Side-chain swaps in a minibinder against acyl carrier protein

The starting design was a helical minibinder of 81 residues that lay with its second helix across its target, an acyl carrier protein from Alphaproteobacteria.

Target sequence: MSCNCIIEFNAAAYIRDRLCATVKHCLGIRVSEVKLGHRLIEDLHCDSIDHVEIAMAIEDRFGIAITDDEAARCSTVADYADLIGDKLKAAFPAAGGAQCAAS

Starting design: SEEEKRRLLKYFYNILNGKDPFSPIFSFFKKYRERYRPVLSLFRELRREWRAVPESEREPFLEELVETLRNFLDQIERRNQ

In silico complex, binder last:
């Protein structure tokens, strides 16, 4: 019926494709392609400003918030894919227990 | 503020000088993203030019690049007053 339902079933692939495109856009001609297995520092040669730009682009693209601690734990593109998936699951809490746990 | 400018210039200097901290800088930039976005754009252009200069000739330009960024930051803050 609707392609939107197929996109929801393939959330991991959707996140991967958009995330890799986002990182590729931030780095431009400095890289030929971006894959989940790429390490930000060792493979993509990101400096601190590149990482900040990538993290903010991810926040804008996916409508999520990333903390300093969460960003520091992401060493690969795949780490960001996992973080995005976790954030999107949390974005629609039906019984909001998770947001109140920190107080 | 002067402390925020000093922190930002220190990060730019460390990145250009090869001493990139790669540590928790996101909260600073997210808090002040709109104010400092133009200087990030300038930094990326200067970084590209910096990388095109032979390593034997880079030392004299490092201070000039940092001063260029400082003057631009001062200009931005004056306009935002």
């Amino acid at each position: 019926m609707s392609c939107n339902c197929i996109i929801e079933f393939n959330a991991a692939a959707y996140i991967r494709d958009r995330l890799c495109a986002t990182v590729k856009h931030c780095l431009g001609i400095r890289v030929s392609e971006v894959k989940l297995g790429h390490r930000l520092i060792e493979d993509l040669h990101c400096d601190s400003i590149d990482h900040v730009e990538i993290a903010m682009a991810i926040e804008d693209r996916f409508g999520i918030a990333i903390t300093d601690d969460e960003a520091a734990r992401c060493s690969t593109v795949a780490d960001y894919a996992d973080l995005i998936g976790d954030k999107l699951k949390a974005a629609f809490p039906a019984a909001g227990g998770a947001q109140c746990a920190a107080s | 503020s002067e402390e925020e400018k000093r922190r930002l210039l220190k990060y730019f200097y460390n990145i250009l000088n090869g001493k990139d901290p790669f540590s928790p800088i996101f909260s600073f930039f997210k808090k002040y993203r709109e104010r400092y976005r133009p200087v990030l754009s300038l930094f990326r252009e200067l970084r590209r030019e910096w990388r095109a200069v032979p390593e034997s000739e880079r030392e004299p330009f490092l201070e000039e690049l940092v001063e260029t960024l400082r003057n631009f930051l001062d200009q931005i803050e004056r306009r935002n007053q």

At the centre of the interface, the binder's Phe12, Ile15, Phe29, Leu40 and Phe43 gathered around the target's Ile49, while binder Phe26 and Phe29 covered target Val52. The surrounding target surface was largely acidic, and the binder met it with Lys30, Arg33, Arg44, Arg47 and Arg51. All structures and effects on binding described here were computed, not measured. Each variant was built on the best design so far, and swaps always refer to binder positions.

1. F26Q replaced a helix 2 phenylalanine that rested on the target's Val52, Ala55, Asp68 and Ala71. When the swap was modeled, the complex was essentially unaffected, and the starting design stayed. Gln26 touched only Asp68, but binder Arg37 and Leu40 reached target Met56, and Leu40 also met Val52. Those gains may have offset the loss of the ring.

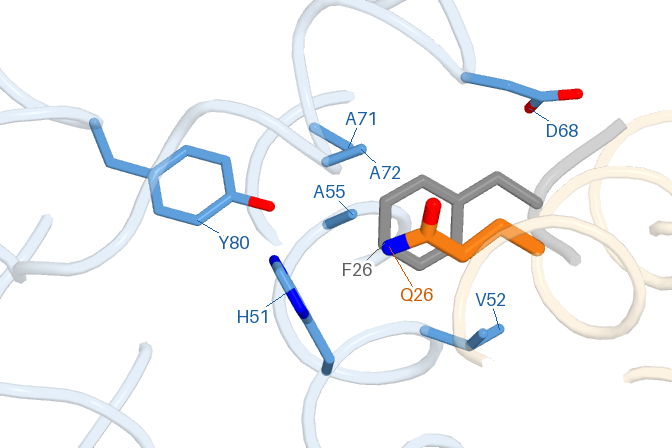
F26Q, with the old side chain in gray, the new one in orange, and target residues including Val52, Ala55, Asp68 and Ala71 in blue. The close-ups each come from a single predicted structure, whose polar contacts are dashed; a bond that most other predictions lack is treated as absent in the text.

2. R35K changed a helix 2 arginine that had no lasting contact with the target. Predicted affinity stayed about the same, and the swap was not kept. The lysine found no partner either, as one might expect when the charge is preserved at a position outside the interface.

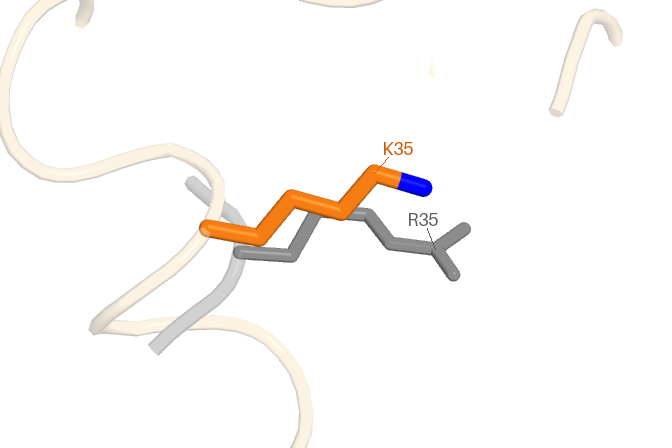
R35K, with no target residue near enough to be drawn.

3. F26L put a leucine in place of the ring lying over the target's Val52, Ala55, Asp68 and Ala71. The computed verdict for binding was no real change, so Phe26 remained. This variant could not be placed reliably on the target, which left no contacts to explain the result.

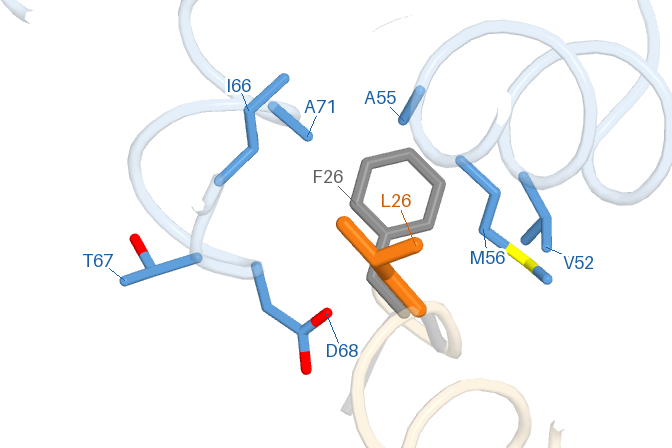
F26L beside the target's Val52, Ala55, Met56, Asp68 and Ala71.

4. F12V+F43K altered two phenylalanines, on helices 1 and 2, that both leaned on the target's Ile49. This binder was predicted to hold the target more loosely and was set aside. Its pose was uncertain. Shrinking one nonpolar side chain and charging the other probably left Ile49 poorly covered, though the two effects could not be separated.

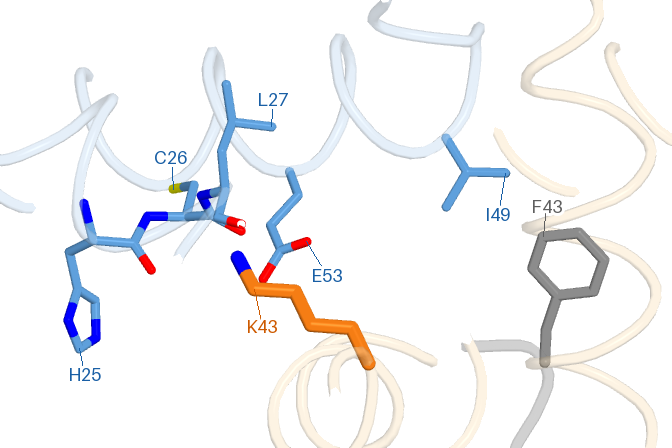
F43K, laid onto the earlier design's pose, near the target's Cys26, Leu27, Ile49 and Glu53.

5. F12D changed only the helix 1 ring that touched the target's Ile49. In the model the complex was destabilized, and Phe12 stayed. No dependable pose emerged, but a carboxylate would seem a poor neighbor for an isoleucine, especially on an already acidic surface.

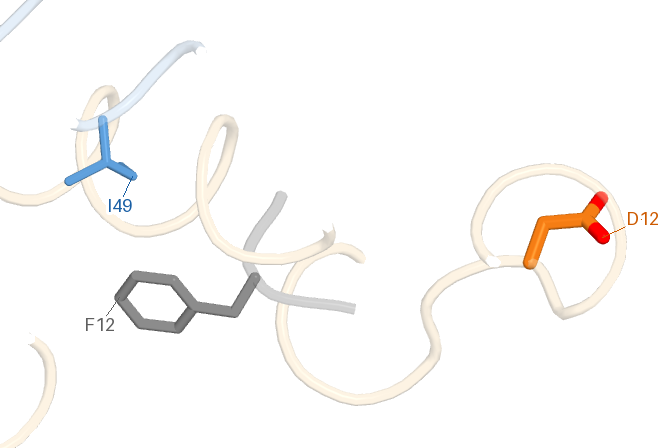
F12D, laid onto the earlier design's pose, with the target's Ile49.

6. F22L+R44K changed two helix 2 residues: Phe22 had lain against the target's Ile41, Asp47, Ser48 and His51, and Arg44 had formed a salt bridge with its Glu53. Predicted affinity rose sharply, making this the best design so far. Leu22 sat against target Ser48, His51 and Ala71. Lys44 kept the salt bridge, lay along target Ile49 and Glu53, and hydrogen-bonded to the backbone of Cys26. Binder Ser23 and Phe26 picked up target Asp68 and Met56 respectively, and the binder's Asp20 backbone bonded to Ser48, although Leu40 left Ile49. The smaller side chains may have let the helix seat better, but neither swap can take the credit alone.

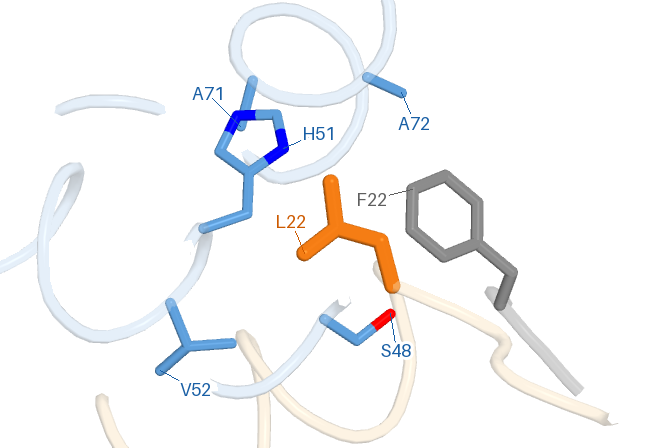
F22L, with the old binder laid onto the new pose, among the target's Ser48, His51, Val52, Ala71 and Ala72.

7. F26Y added a hydroxyl to a ring that now nestled among the target's Val52, Ala55, Met56, Ile66, Thr67, Asp68 and Ala71. The computed verdict was impaired binding, and the swap was dropped. Tyr26 hydrogen-bonded to target Glu59 and the Ile66 backbone but lost Met56. Binder Leu22, Ser23 and Ile25 came away from target Ala71, Asp68 and Val52 respectively, while Phe12 and Leu40 regained Ile49. Accommodating the hydroxyl may have shifted the start of helix 2, at a cost the new bonds did not repay.

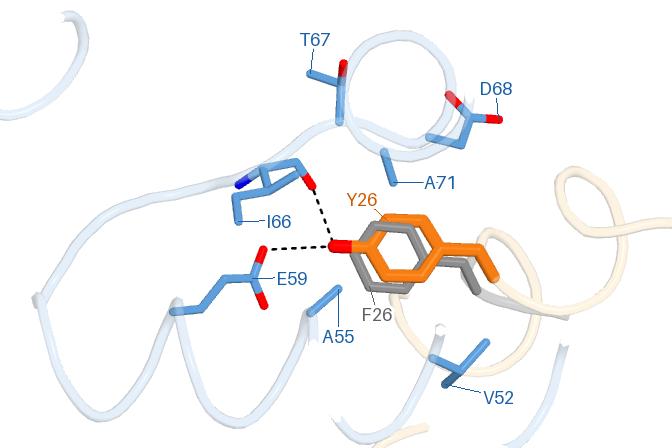
F26Y with the target's Val52, Ala55, Glu59, Ile66 and Asp68.

8. F43R put a charge where a helix 2 ring had covered the target's Ile49. This binder was predicted to bind far more loosely, so Phe43 was retained. There was no trustworthy pose to inspect. Despite the target's nearby Asp47 and Asp50, the position seemed to need nonpolar bulk more than a complementary charge.

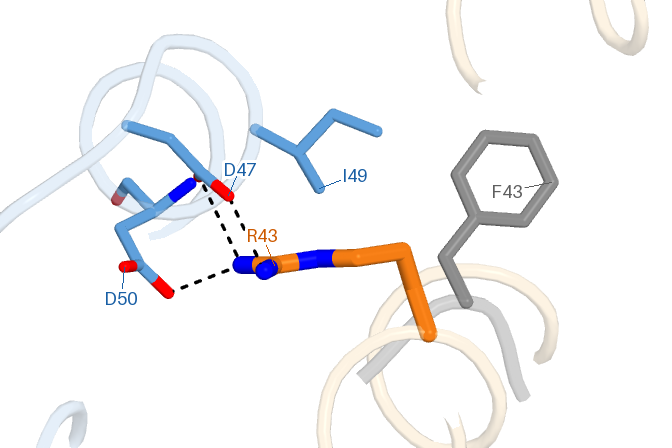
F43R near the target's Asp47, Ile49 and Asp50.

9. L40D replaced a helix 2 leucine that now touched the target's Val52. When it was modeled, the complex was strongly destabilized, and the variant was discarded. Its placement was unresolved, but aspartate would both remove a hydrophobic contact and bring negative charge close to target Glu53, which plausibly explained the loss.

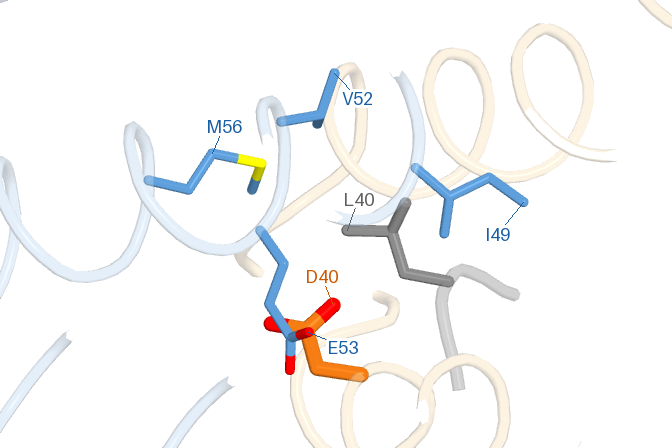
L40D, laid onto the earlier design's pose, with the target's Ile49, Val52, Glu53 and Met56.

10. S23K lengthened a serine early in helix 2 that rested against the target's Asp68. Predicted affinity went up, and the swap was carried forward. Lys23 still touched Asp68, and it also reached target Ala72 and formed a salt bridge with Asp69. Its length and charge probably let it engage an acid that serine had left unused.

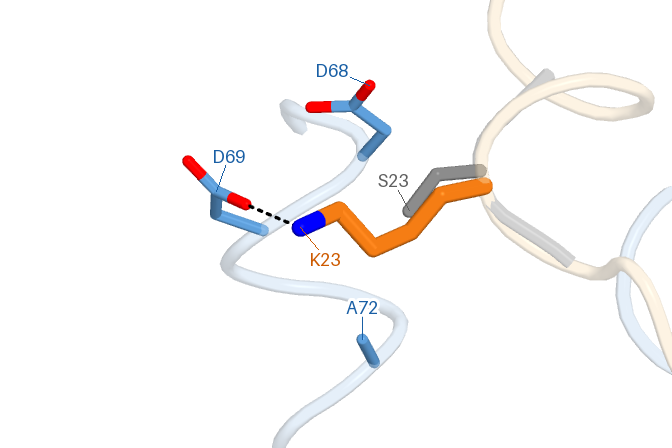
S23K with the target's Asp68, Asp69 and Ala72.

11. F26Y was tried again, now alongside Lys23, with the old ring still contacting the target's Val52, Ala55, Met56, Ile66 through Asp68, and Ala71. The computed verdict for binding was little change, and Phe26 stayed. Tyr26 made the same hydrogen bonds to target Glu59 and Ile66, this time without losing Met56 or any neighboring contact. Lys23 may have steadied the helix, but in neither setting did the hydroxyl bring a gain.

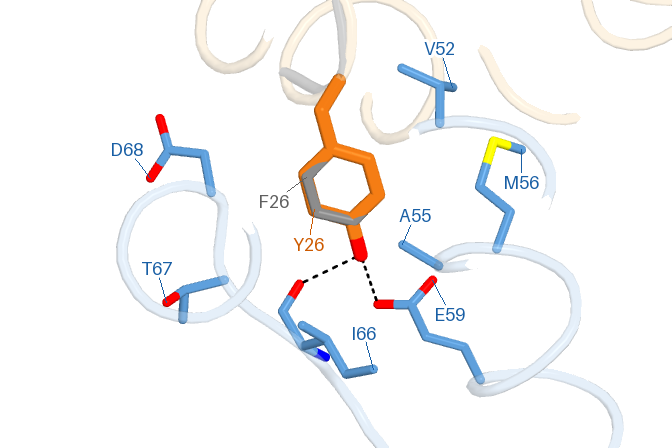
F26Y with the target's Val52, Met56, Glu59, Ile66 and Asp68.

12. I15V+I25L+F29M reshaped three nonpolar residues. Ile15 on helix 1 had touched the target's Ile49, while on helix 2 Ile25 had touched its Val52, and Phe29 its Val52 and Met56. This binder was predicted to bind more tightly and became the best design so far. Val15 met target Asp47 as well as Ile49, Leu25 spanned Ile49 and Val52, and Met29 kept the partners of the old ring. A closer fit to the hydrophobic patch was the likely reason, with each swap's share unknown.

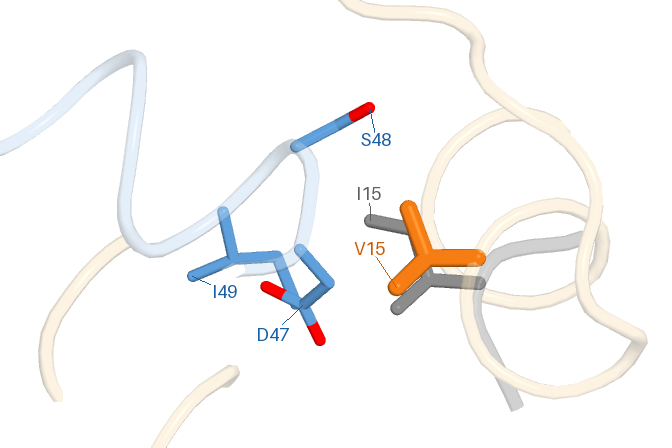
I15V beside the target's Asp47, Ser48 and Ile49.

13. K30H replaced a helix 2 lysine that formed a salt bridge with the target's Glu59 and a hydrogen bond to its Ile66 backbone. The modeled complex was destabilized, so Lys30 stayed. His30 touched and hydrogen-bonded to Glu59, but the salt bridge and backbone bond were gone, as was the bond from binder Ser27 to target Asp68. Histidine, shorter and mostly neutral, apparently could not do both of the lysine's jobs.

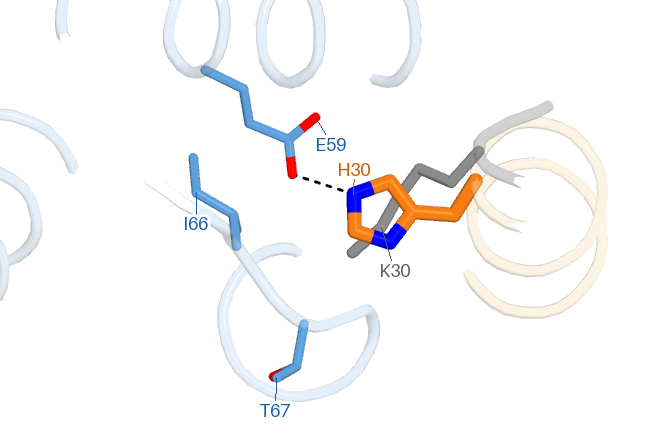
K30H with the target's Glu59, Ile66 and Thr67.

14. S27R exchanged the helix 2 serine that hydrogen-bonded to the target's Asp68. Predicted affinity held about level, and the swap was not adopted. Arg27 lay against Asp68 and formed a salt bridge with it. Trading one polar interaction for another with the same partner may have gained too little to pay for ordering a long side chain.

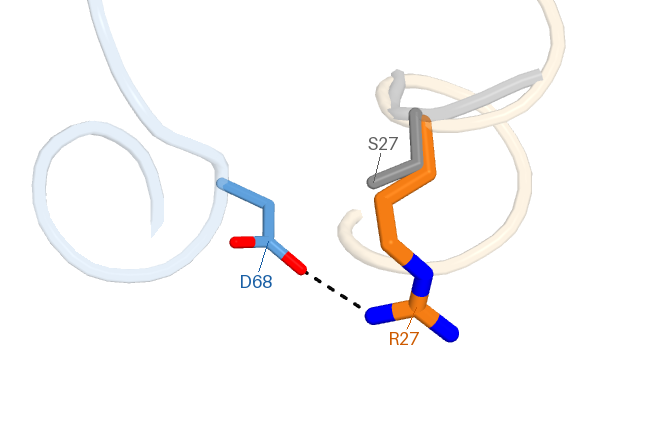
S27R with the target's Asp68.

15. K23H+R33E+L40I ran along helix 2. Lys23 had paired with the target's Asp69 and touched Asp68 and Ala72; Arg33 had lain on target Met56 and paired with Glu59 and Asp60; Leu40 had touched target Val52 and Glu53. The computed verdict was severely impaired binding, and none was kept. His23 retained only Asp68, Glu33 faced the like charge of Glu59, and Ile40 kept the leucine's partners. Among other shifts, binder Leu22 and Phe26 lost target Ala72 and Met56 respectively. The broken salt bridges and new repulsion were the likeliest causes, although no swap was tested alone.

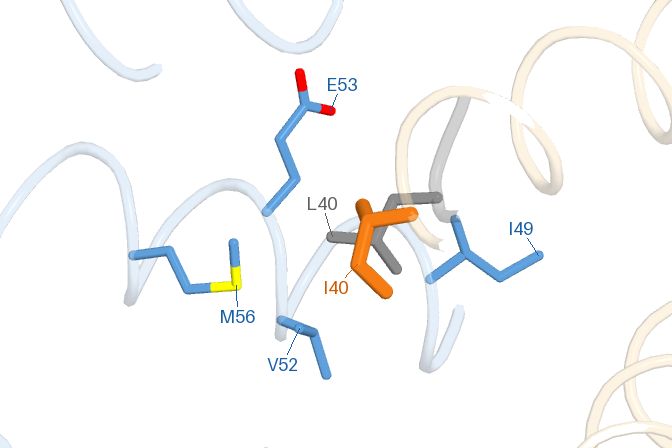
L40I among the target's Ile49, Val52, Glu53 and Met56.

16. V15H+F43V+K44R changed the valine on the target's Asp47 and Ile49, the ring on its Ile49, and the lysine linking its Glu53 and Cys26 backbone. This binder was predicted to hold the target much more loosely and was set aside. The pose was too uncertain to read. Poorer cover for Ile49 would fit the other variants lacking Phe43, but any of the three swaps could have contributed.

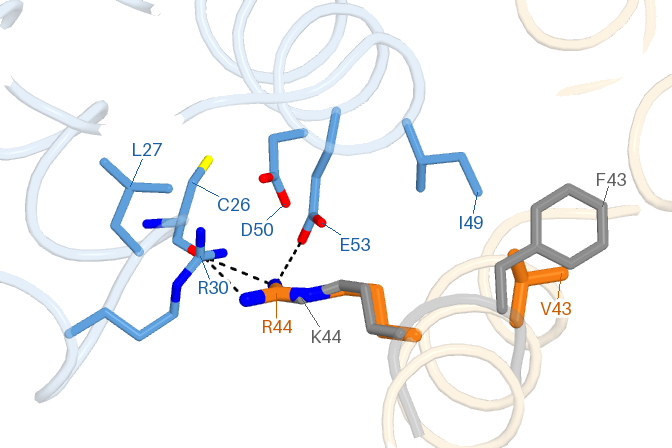
K44R and F43V near the target's Cys26, Arg30, Ile49, Asp50 and Glu53.

17. K23E+K44R+E67K altered the lysine paired with target Asp69, the lysine bonded to target Glu53 and Cys26, and a helix 3 glutamate with no steady target partner. When modeled, the complex was greatly destabilized, and the best design so far stood. Glu23 still touched Asp68 and Ala72 but sat near the like-charged Asp69. Arg44 kept the Cys26 bond, touched Ile49 and traded Glu53 for Asp50, coming close to the target's Arg30, while Lys67 remained unengaged. Binder Leu40 also slipped off target Val52. Repulsion at position 23, position 44 or both was a reasonable explanation.

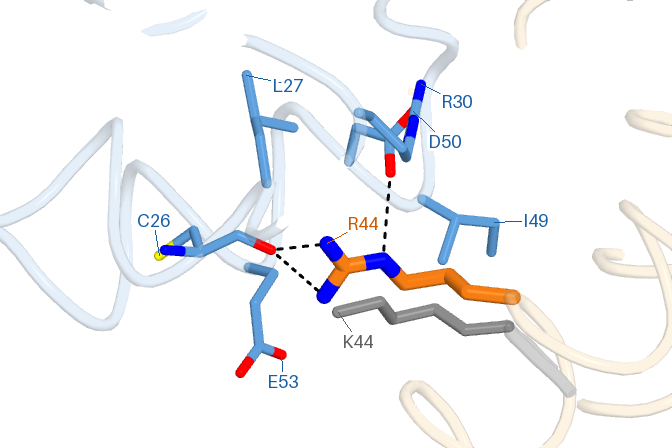
K44R with the target's Cys26, Arg30, Ile49, Asp50 and Glu53.

18. T68E changed a helix 3 threonine that made no persistent contact with the target. Predicted affinity was about the same, and the threonine stayed. The glutamate made no such contact either, so its charge was presumably too remote from the target's acids to matter.

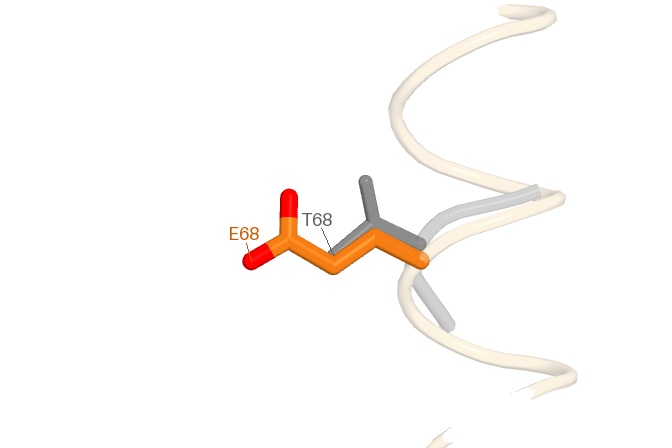
T68E, with no target residue close enough to be shown.

19. P21V+F26L+R37L replaced a loop proline against the target's Ser48, the ring lying between its Val52 to Glu59 and Ile66 to Ala71 stretches, and a helix 2 arginine without a steady partner. The computed verdict was improved binding, and all three were kept. Val21 hydrogen-bonded to Ser48 through its backbone, perhaps using the amide hydrogen that proline lacks. Leu26 held a smaller patch of target Val52, Ala55, Met56 and Asp68, and Leu37 only grazed Met56. Binder Leu22 gained target Val52 and Ala71, while Ser27 lost its bond to Asp68 and Arg33 its bridge to Glu59. The loop bond and repacking may have outweighed those losses, though the swaps were not separated in this setting.

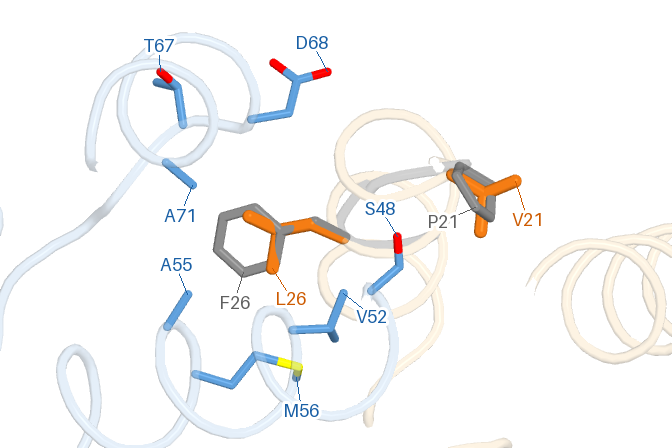
F26L and P21V with the target's Ser48, Val52, Ala55, Met56 and Asp68.

That last variant was the best overall and was predicted to bind far better than the start, with a confidently modeled interface. It carried I15V+P21V+F22L+S23K+I25L+F26L+F29M+R37L+R44K.

Final design: SEEEKRRLLKYFYNVLNGKDVLKPLLSFMKKYRERYLPVLSLFKELRREWRAVPESEREPFLEELVETLRNFLDQIERRNQ

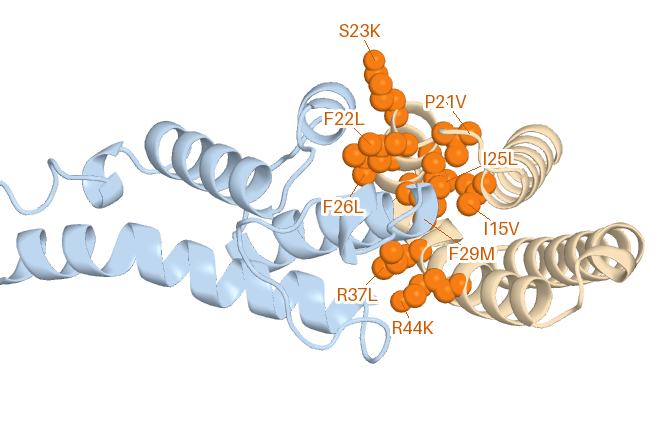
The whole final complex, with the target in pale blue, the binder in pale orange, and side chains that differ from the start as orange spheres.

Taken together, the predictions favored nonpolar cover for the target's Ile49, Val52 and Met56, supplied by binder positions 15, 22, 25, 26, 29, 40 and 43. Valine, leucine or methionine served at most of these, and position 26 did not need a ring, whereas every variant without Phe43 fared worse. At the edge of this patch, binder Asp20 and the backbone at 21 and 22 hydrogen-bonded to target Ser48.

Around that core, the predictions favored long, positive side chains facing the target's acids: Lys23 for Asp69, Lys30 for Glu59, Arg33 for Asp60 and Lys44 for Glu53, with the evidence at 33 and 44 coming only from combined swaps. Binder Arg47 and Arg51 paired with target Asp47 but were never varied. Swaps away from the interface brought nothing on their own. The changes to avoid were charge at the nonpolar positions 12, 40 and 43, histidine in place of a salt-bridging lysine, and acidic side chains opposite the target's acidic rim.